# A nanobody on the strands of a CENP-V/GFA domain

The surface this nanobody covers is a set of β-strands and connecting loops, bordered by a short helix, on a CENP-V/GFA domain-containing protein from Mastigocoleus testarum BC008. All structures and binding outcomes here are computational estimates, and none has been measured.

Target sequence: MRQKLTGGCLCKSIRYEVDEVFDSGYCHCSMCRKLSGAPVLVWGVVKAPYFRLVKGTPTEYASSENGIRGFCPTCGSQLFYRNKVSDDIEINLGTLDNPELVEPKVHVFTDNQLSWFQLSDSLPRYQDNVIPDPEYRSGNSQ

Starting nanobody: EVQLVESGGGLVQAGGSLRLSCVASGITLSDDSVAWYRQPPGNERDWVATIFLGSTSYADSVKGRFTVSRDNAKNTLYLQMNSLEPEDTATYYCWDSKHNIWGQGTLVTVSS

A model of the two together, with the target as the first chain:
Amino acid sequence: MRQKLTGGCLCKSIRYEVDEVFDSGYCHCSMCRKLSGAPVLVWGVVKAPYFRLVKGTPTEYASSENGIRGFCPTCGSQLFYRNKVSDDIEINLGTLDNPELVEPKVHVFTDNQLSWFQLSDSLPRYQDNVIPDPEYRSGNSQ
Amino acid sequence: EVQLVESGGGLVQAGGSLRLSCVASGITLSDDSVAWYRQPPGNERDWVATIFLGSTSYADSVKGRFTVSRDNAKNTLYLQMNSLEPEDTATYYCWDSKHNIWGQGTLVTVSS
């Protein structure tokens, strides 16, 4: 069953739709922490053909050789990460209109997890990325 | 010298058509994310159309009337505007999001 999800930035100048989030998790890496200003960033993976802008266009920041982060230039909301050699887009789940429709499935980069930030769920936890794909990890590992 | 230069604006009667061009120099237009915006007289700049990751999207006010496209060999972004209305009167700008640069704009005036 495919469930269309909607989201966007705080000021609503950028709006998007996604057809399905097929993977999700918590990223504890230092880059995600600095990007968001929060102890963890929660992501959902969407294939590019299933992601559509319906209003506005985000500004993009090249955070590594292959990693690109999209944000609202008006209000600063961080909307997605993408790797330019992949057709996957990782949306920041906190930017969904109904974020409870997607539950995270995993914790990654827990070797960077802040000691005062504890979560009591029983989800799988990996000290670094779940899959050792150097191309995929280049934007998320640092 | 990095520039985006819009052209093709002018005066047209309602119901008419124009094609705008945006030629990039000093950079290659982003493969992934380029857009048209417009600024009506006395108002703020409004989003019109985007090419993002091979997909096009449009503001509701222009859907079905405007088509965005690009020609990579000419390093040019286009906006085909059909069935023009007086409310489309504006200065039209192109924008490359990766390089965060704007053109200087081309004026479109639609008379009733």

Residues are numbered sequentially along each chain, without an antibody numbering scheme. Mutations always belong to the binder, and each round is compared with the baseline, the best design so far.

At the start, the binder's F52 rests on target F51, L53 and F80, and its D32 forms a salt bridge with target R82. Binder W47, T50 and W95 lie along the target's stretch from V54 to T59.

## CDR3 and the strand around target E60

Q: What is the predicted impact of S97A+N100R on binding strength?

A: Predicted binding strength increases, and both mutations enter the baseline. Binder S97 only grazes the target, whereas A97 makes a backbone-to-backbone hydrogen bond with target E60. Binder N100 has no lasting contact, but the longer R100 lies against target T59 and F71 and hydrogen-bonds to the E60 backbone. Binder Y37 also gains a hydrogen bond to the target's T57 backbone. Either mutation could be responsible.

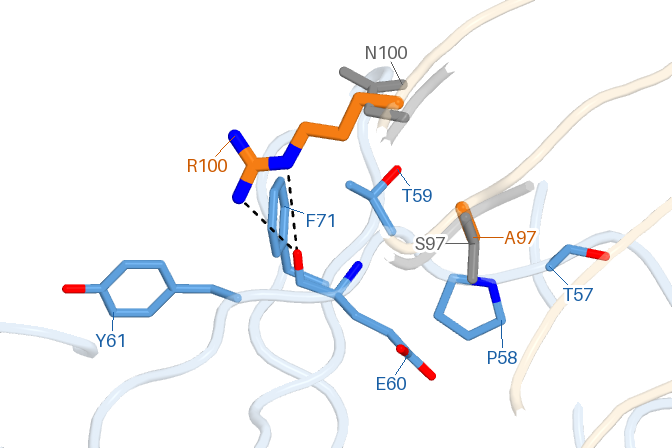
S97A+N100R near target T59, E60 and F71, with old side chains in gray, new ones in orange and target residues in blue. These views use one predicted model apiece and draw its polar contacts as dashes; the text follows the consensus of the predictions, so the two can differ.

## The CDR loops and the patch around target F51

Q: Is F52L+R100S a predicted improvement or a regression relative to the baseline?

A: A large predicted regression, with no reliable bound structure to inspect. Leucine lacks the broad ring that binder F52 lays on target F51, L53 and F80, and serine is probably too short to reach target F71 as R100 does.

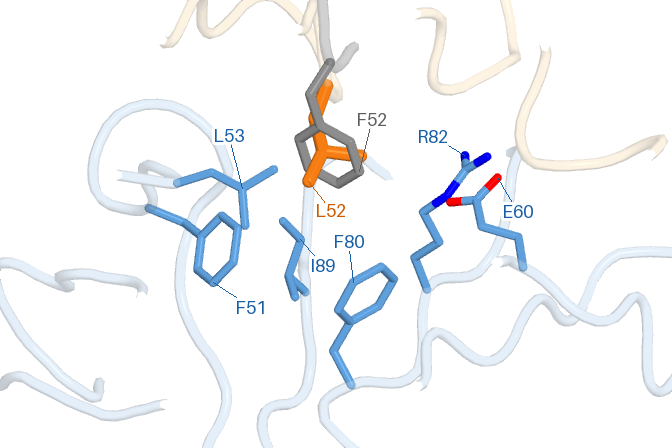
F52L beside target F51, L53 and F80.

Q: Does A97Y+R100T strengthen the binder's modelled hold on the target?

A: No, modelled binding gets much weaker, and the binder's placement becomes uncertain. Binder A97 sits where the two backbones meet, so tyrosine may crowd target E60. Threonine also gives up arginine's reach toward target F71.

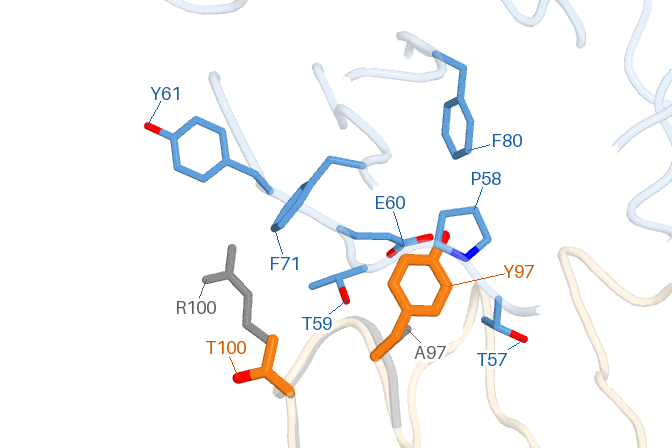
A97Y+R100T laid onto the earlier pose, near target T59, E60 and F71.

Q: How does F52E+A97N affect the computed favourability of binding?

A: It goes down sharply in the model, leaving no dependable complex. Glutamate would bury a charge among target F51, L53 and F80, which is usually costly. Asparagine adds bulk where binder A97 bonds to the target's E60 backbone.

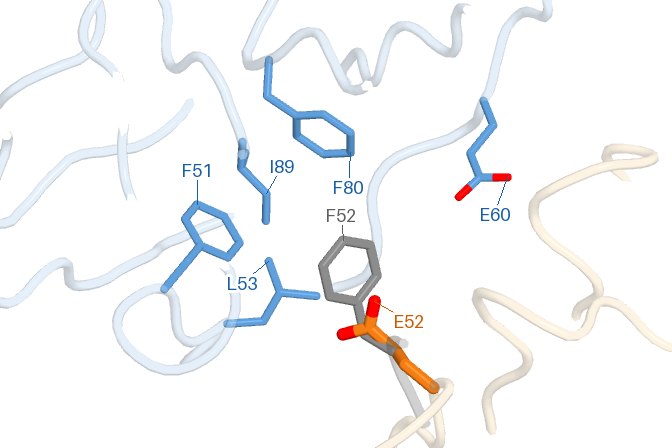
F52E laid onto the earlier pose, among target F51, L53 and F80.

Q: Might S33Y+F52I make this a weaker binder in the prediction?

A: Yes, a far weaker one is predicted, with no settled binding position. Binder S33 hydrogen-bonds to target E60 in the baseline, and tyrosine may not fit there. Isoleucine keeps binder position 52 hydrophobic, but its branched shape may cover the target's F51 patch poorly.

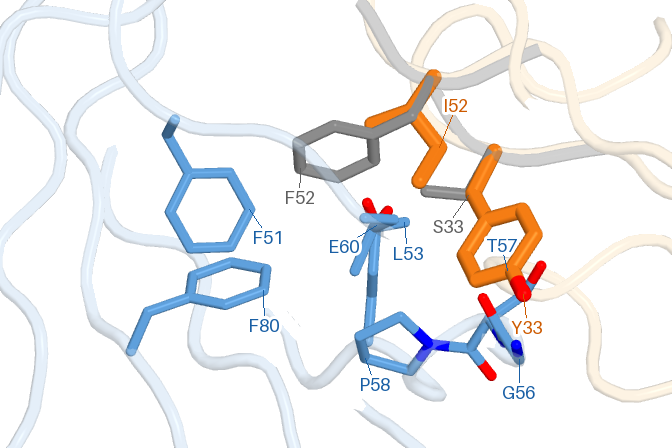
S33Y+F52I laid onto the earlier pose, near target F51, L53, E60 and F80.

Q: What impact is S33G+L53Q expected to have on binding strength?

A: Expected strength decreases greatly, and no trustworthy arrangement emerges. Glycine removes the hydroxyl that binder S33 offers target E60. Glutamine puts a polar group where the binder's L53 leans on target R82, whose long stem can support nonpolar packing. Either loss could matter.

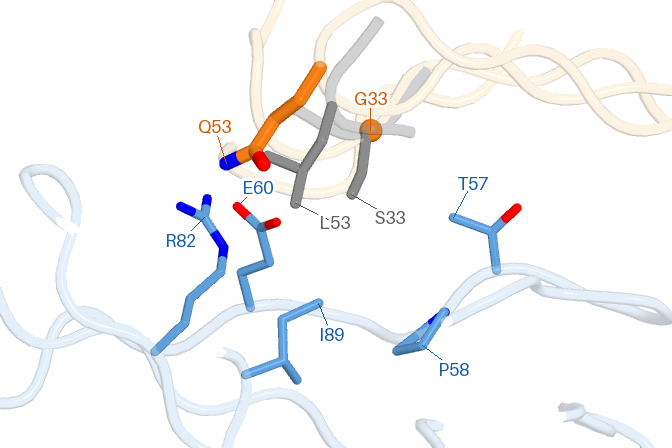
S33G+L53Q laid onto the earlier pose, near target E60, R82 and I89.

Q: In predicted binding, is L53M+S55N a step forward or back?

A: A predicted step forward, and both mutations are kept. In the baseline, binder L53 packs against target R82, while the flexible M53 also reaches D87 and I89. Binder S55 makes no stable contact, but N55 hydrogen-bonds to the backbone of target A48 in the helix. Together they appear to extend CDR2's footprint.

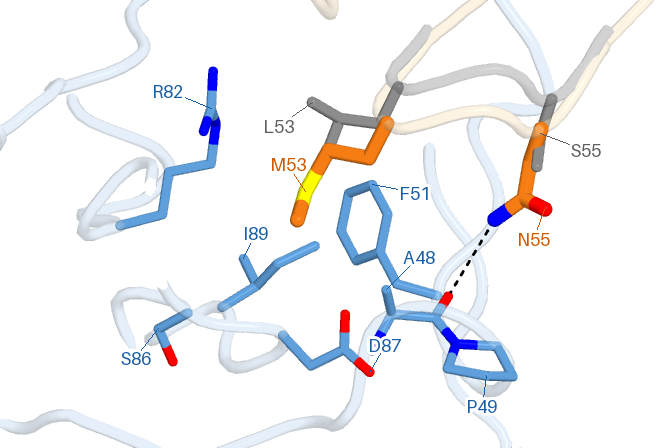
L53M+S55N beside target A48, R82, D87 and I89.

Q: Does A97S+R100D tighten the predicted grip on the target?

A: No, predicted binding gets much weaker, and the complex cannot be modelled with confidence. Aspartate cannot match binder R100's reach to target T59 and F71, and it brings negative charge near target E60. It is the likelier cause, since the starting design docks with S97, though reversing A97 may also cost a backbone bond.

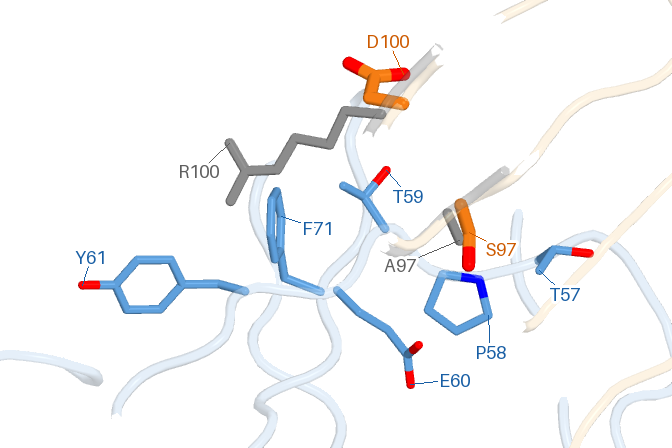
A97S+R100D near target T59, E60 and F71.

Q: What happens to the computed favourability of binding with F52Q+N55K?

A: The computed favourability falls steeply, with no convincing docked structure. Polar glutamine replaces the binder ring that now touches target F51, L53, F80 and I89. Lysine may also be unable to reproduce binder N55's hydrogen bond to the target's A48 backbone.

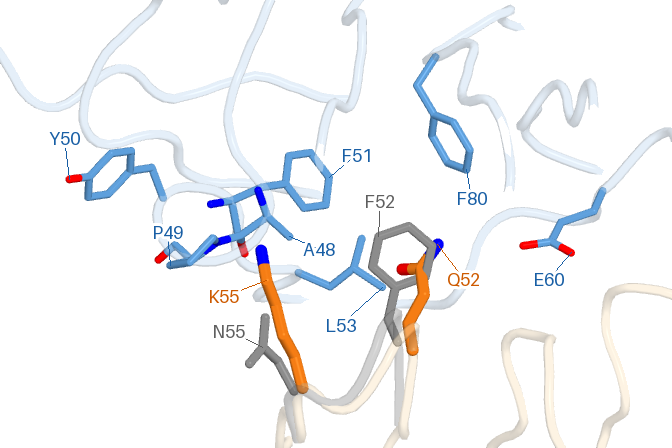
F52Q+N55K laid onto the earlier pose, near target A48, F51, L53 and F80.

Q: Could F52M+A97Y leave the nanobody a weaker predicted binder?

A: Yes, much weaker by prediction, and again its position is unresolved. Methionine is hydrophobic but has no flat face for target F51 and F80. Tyrosine at binder position 97 also appears in an earlier large loss, so this round cannot show whether M52 alone is tolerated.

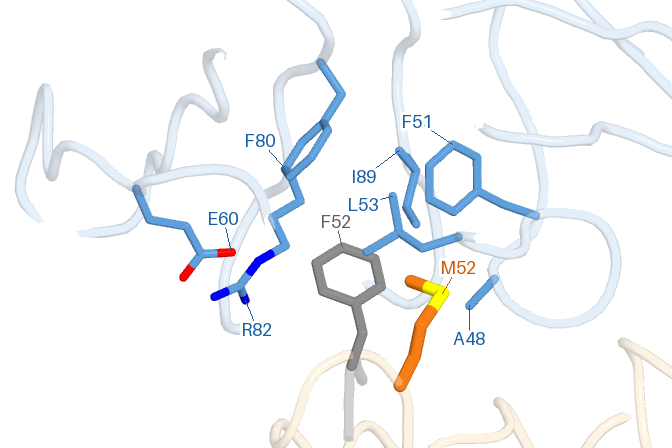
F52M beside target F51, L53, F80 and I89.

## CDR1 between target E60 and R82

Q: How is binding strength predicted to respond to D32F+S33D?

A: It is predicted to decrease, so the baseline stands. Binder D32's salt bridge to target R82 disappears, and F32 finds no steady partner. Binder D33 takes over the bridge but presses against the like-charged target E60, which S33 only brushes. Binder R100 also loses its contacts with target E60 and F71. Repulsion between the acids is a plausible cause.

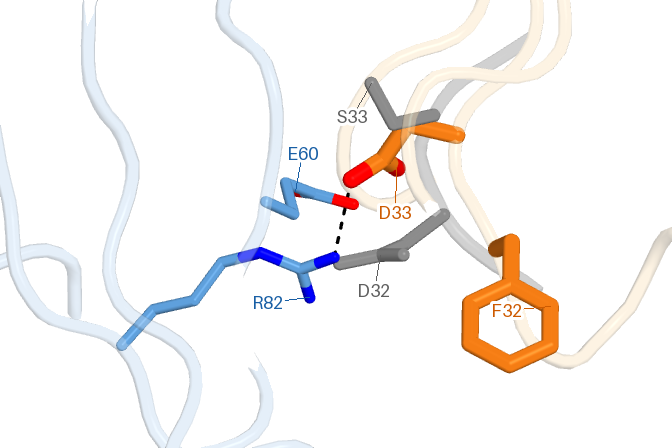
D32F+S33D near target E60 and R82, with the old binder laid onto the new pose.

Q: Is D32E+S57N a modelled improvement or a regression?

A: A modelled improvement, and both mutations carry forward. Binder E32 keeps D32's salt bridge to target R82, and its longer chain packs against target E60 and I68. Binder S33 gains a backbone hydrogen bond to E60. Binder N57, like S57, touches target L53 and bonds to its backbone, so the visible gains lie mostly around CDR1, although neither mutation is tested alone.

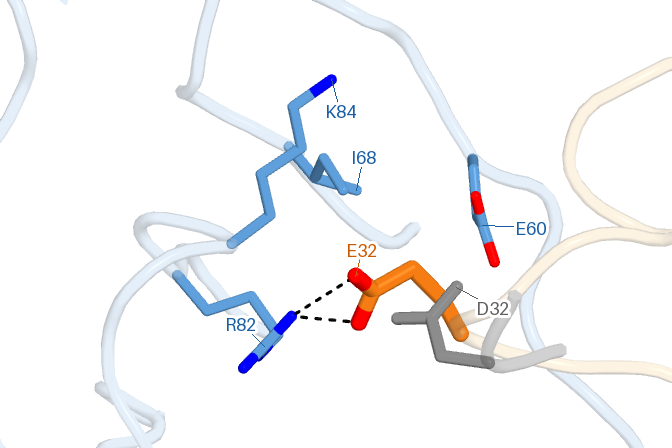
D32E among target E60, I68, R82 and K84.

Q: Is E32R+N57I expected to strengthen the binder's hold?

A: No, binding is expected to weaken greatly, and no credible complex forms in the model. Arginine replaces the salt-bridge partner of target R82 with a like charge. Isoleucine's side chain cannot hydrogen-bond, which may undo binder N57's link to the target's L53 backbone.

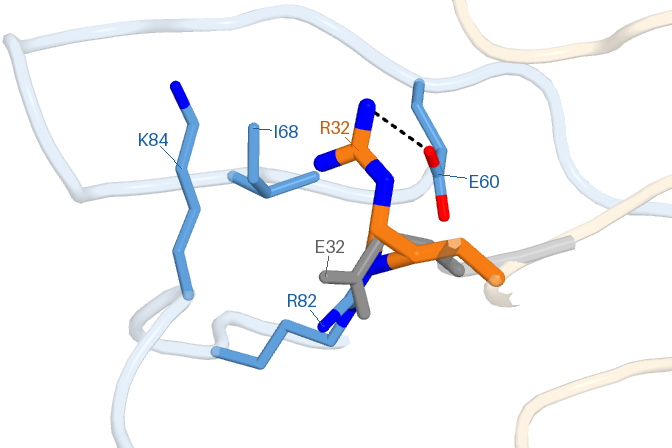
E32R near target E60, I68, R82 and K84.

## Along the target's stretch from L53 to I68

Q: How is the predicted favourability of binding affected by N57S+A97V?

A: It goes down a long way in the prediction. Binder S57 preserves N57's contacts with target L53. Binder V97, however, touches target T59 and loses A97's packing and backbone bond with E60. Binder E32 also comes away from target E60 and I68, and S33 loses its backbone bond. The branched valine may be holding the chains apart.

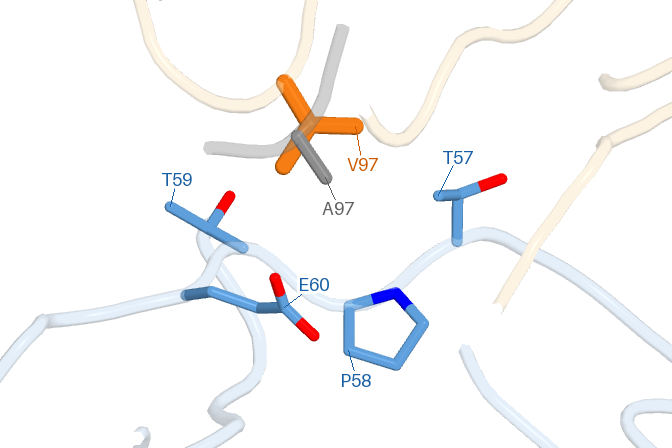
A97V beside target P58, T59 and E60.

Q: Would T50L+K98R make for a weaker binder in the model?

A: Yes, the modelled binder is far weaker. Framework-adjacent binder T50 touches target L53 and T57 and hydrogen-bonds to T57, while L50 keeps only the T57 packing. Binder R98 rests on target E60, which K98 merely skims, but binder E32 loses its packing and its salt bridge to target R82. A few new contacts elsewhere apparently do not compensate.

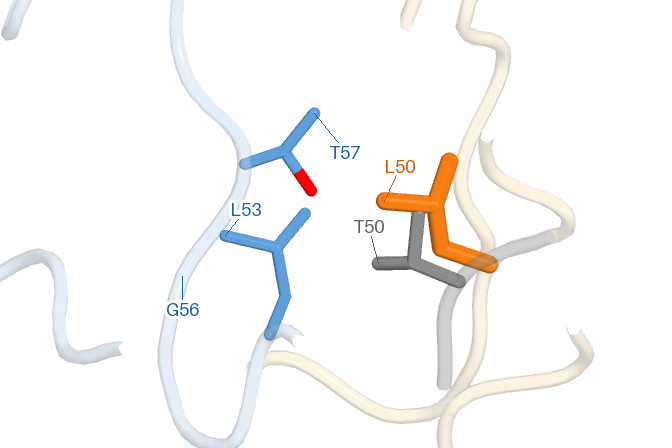
T50L beside target L53, G56 and T57.

Q: What is the computed effect of E32F+H99N on binding strength?

A: Computed strength increases, and both mutations join the baseline. Binder F32 gives up E32's salt bridge to target R82 and packs on target A62 and I68. Binder D31 gains a backbone hydrogen bond to target R82 and a salt bridge to K84, while binder R100 lets go of target E60 and F71. Neither H99 nor N99 holds a steady contact, so any role for that mutation is unexplained. F32's earlier poor showing comes alongside D33, suggesting that its value depends on its neighbours.

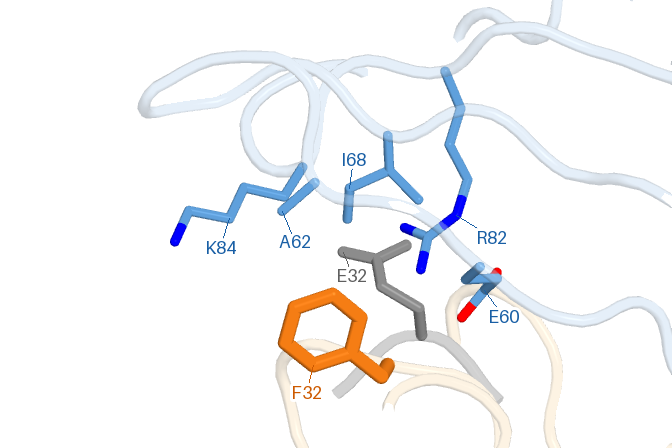
E32F among target E60, A62, I68, R82 and K84.

Q: Does F52W+N57S rank as a predicted improvement or a regression?

A: A large predicted regression. Binder W52 keeps F52's packing on target F51, F80, R82 and I89 and adds a hydrogen bond to E60, but it loses target L53. Binder S57 makes the same contacts as N57. The bigger ring may fit less well, though N57S features in both this loss and an earlier one and cannot be cleared.

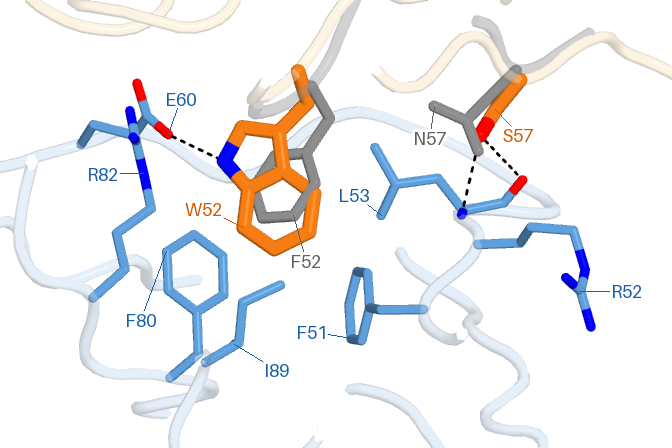
F52W+N57S near target F51, L53, E60 and F80.

## The whole interface

The best design is the baseline set by E32F+H99N. Relative to the start it carries D32F+L53M+S55N+S57N+S97A+H99N+N100R, and it is predicted to bind far better, with a confidently modelled interface.

Final nanobody: EVQLVESGGGLVQAGGSLRLSCVASGITLSDFSVAWYRQPPGNERDWVATIFMGNTNYADSVKGRFTVSRDNAKNTLYLQMNSLEPEDTATYYCWDAKNRIWGQGTLVTVSS

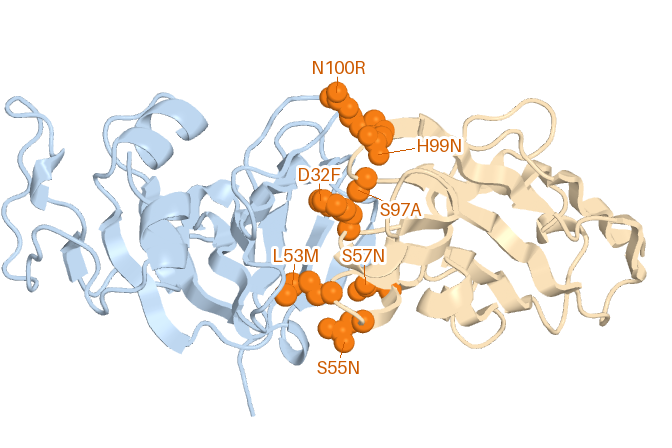
The whole final complex, with the target in pale blue, the binder in pale orange and side chains that differ from the start as orange spheres.

What this target wants is inferred, because every round changes two positions. At the centre, the predictions favor phenylalanine at binder position 52, against target F51, L53, F80, R82 and I89. Every variant that replaces it fares far worse. Around it they favor a flexible nonpolar M53 reaching target I89, and small hydrogen-bonding side chains: N55 for the target's A48 backbone, N57 for its L53 backbone and T50 for its T57. Binder W47 and W95 supply packing along the target's loop throughout the start and final models.

Near target E60, the predictions favor small residues, with binder S33 and A97 allowing backbone hydrogen bonds. Binder position 32 can use glutamate to pair with target R82 or, in the final setting, phenylalanine to cover target A62 and I68 while binder D31 pairs with K84. Arginine is the favored residue at binder position 100, although it ends up touching only target T59.

The predictions argue against bulk at binder positions 33 and 97, acids at 33 and 100 near target E60, and a positive charge at 32 facing target R82. They also discourage swapping the hydrogen-bonding side chains at binder positions 50 and 57 for purely nonpolar ones.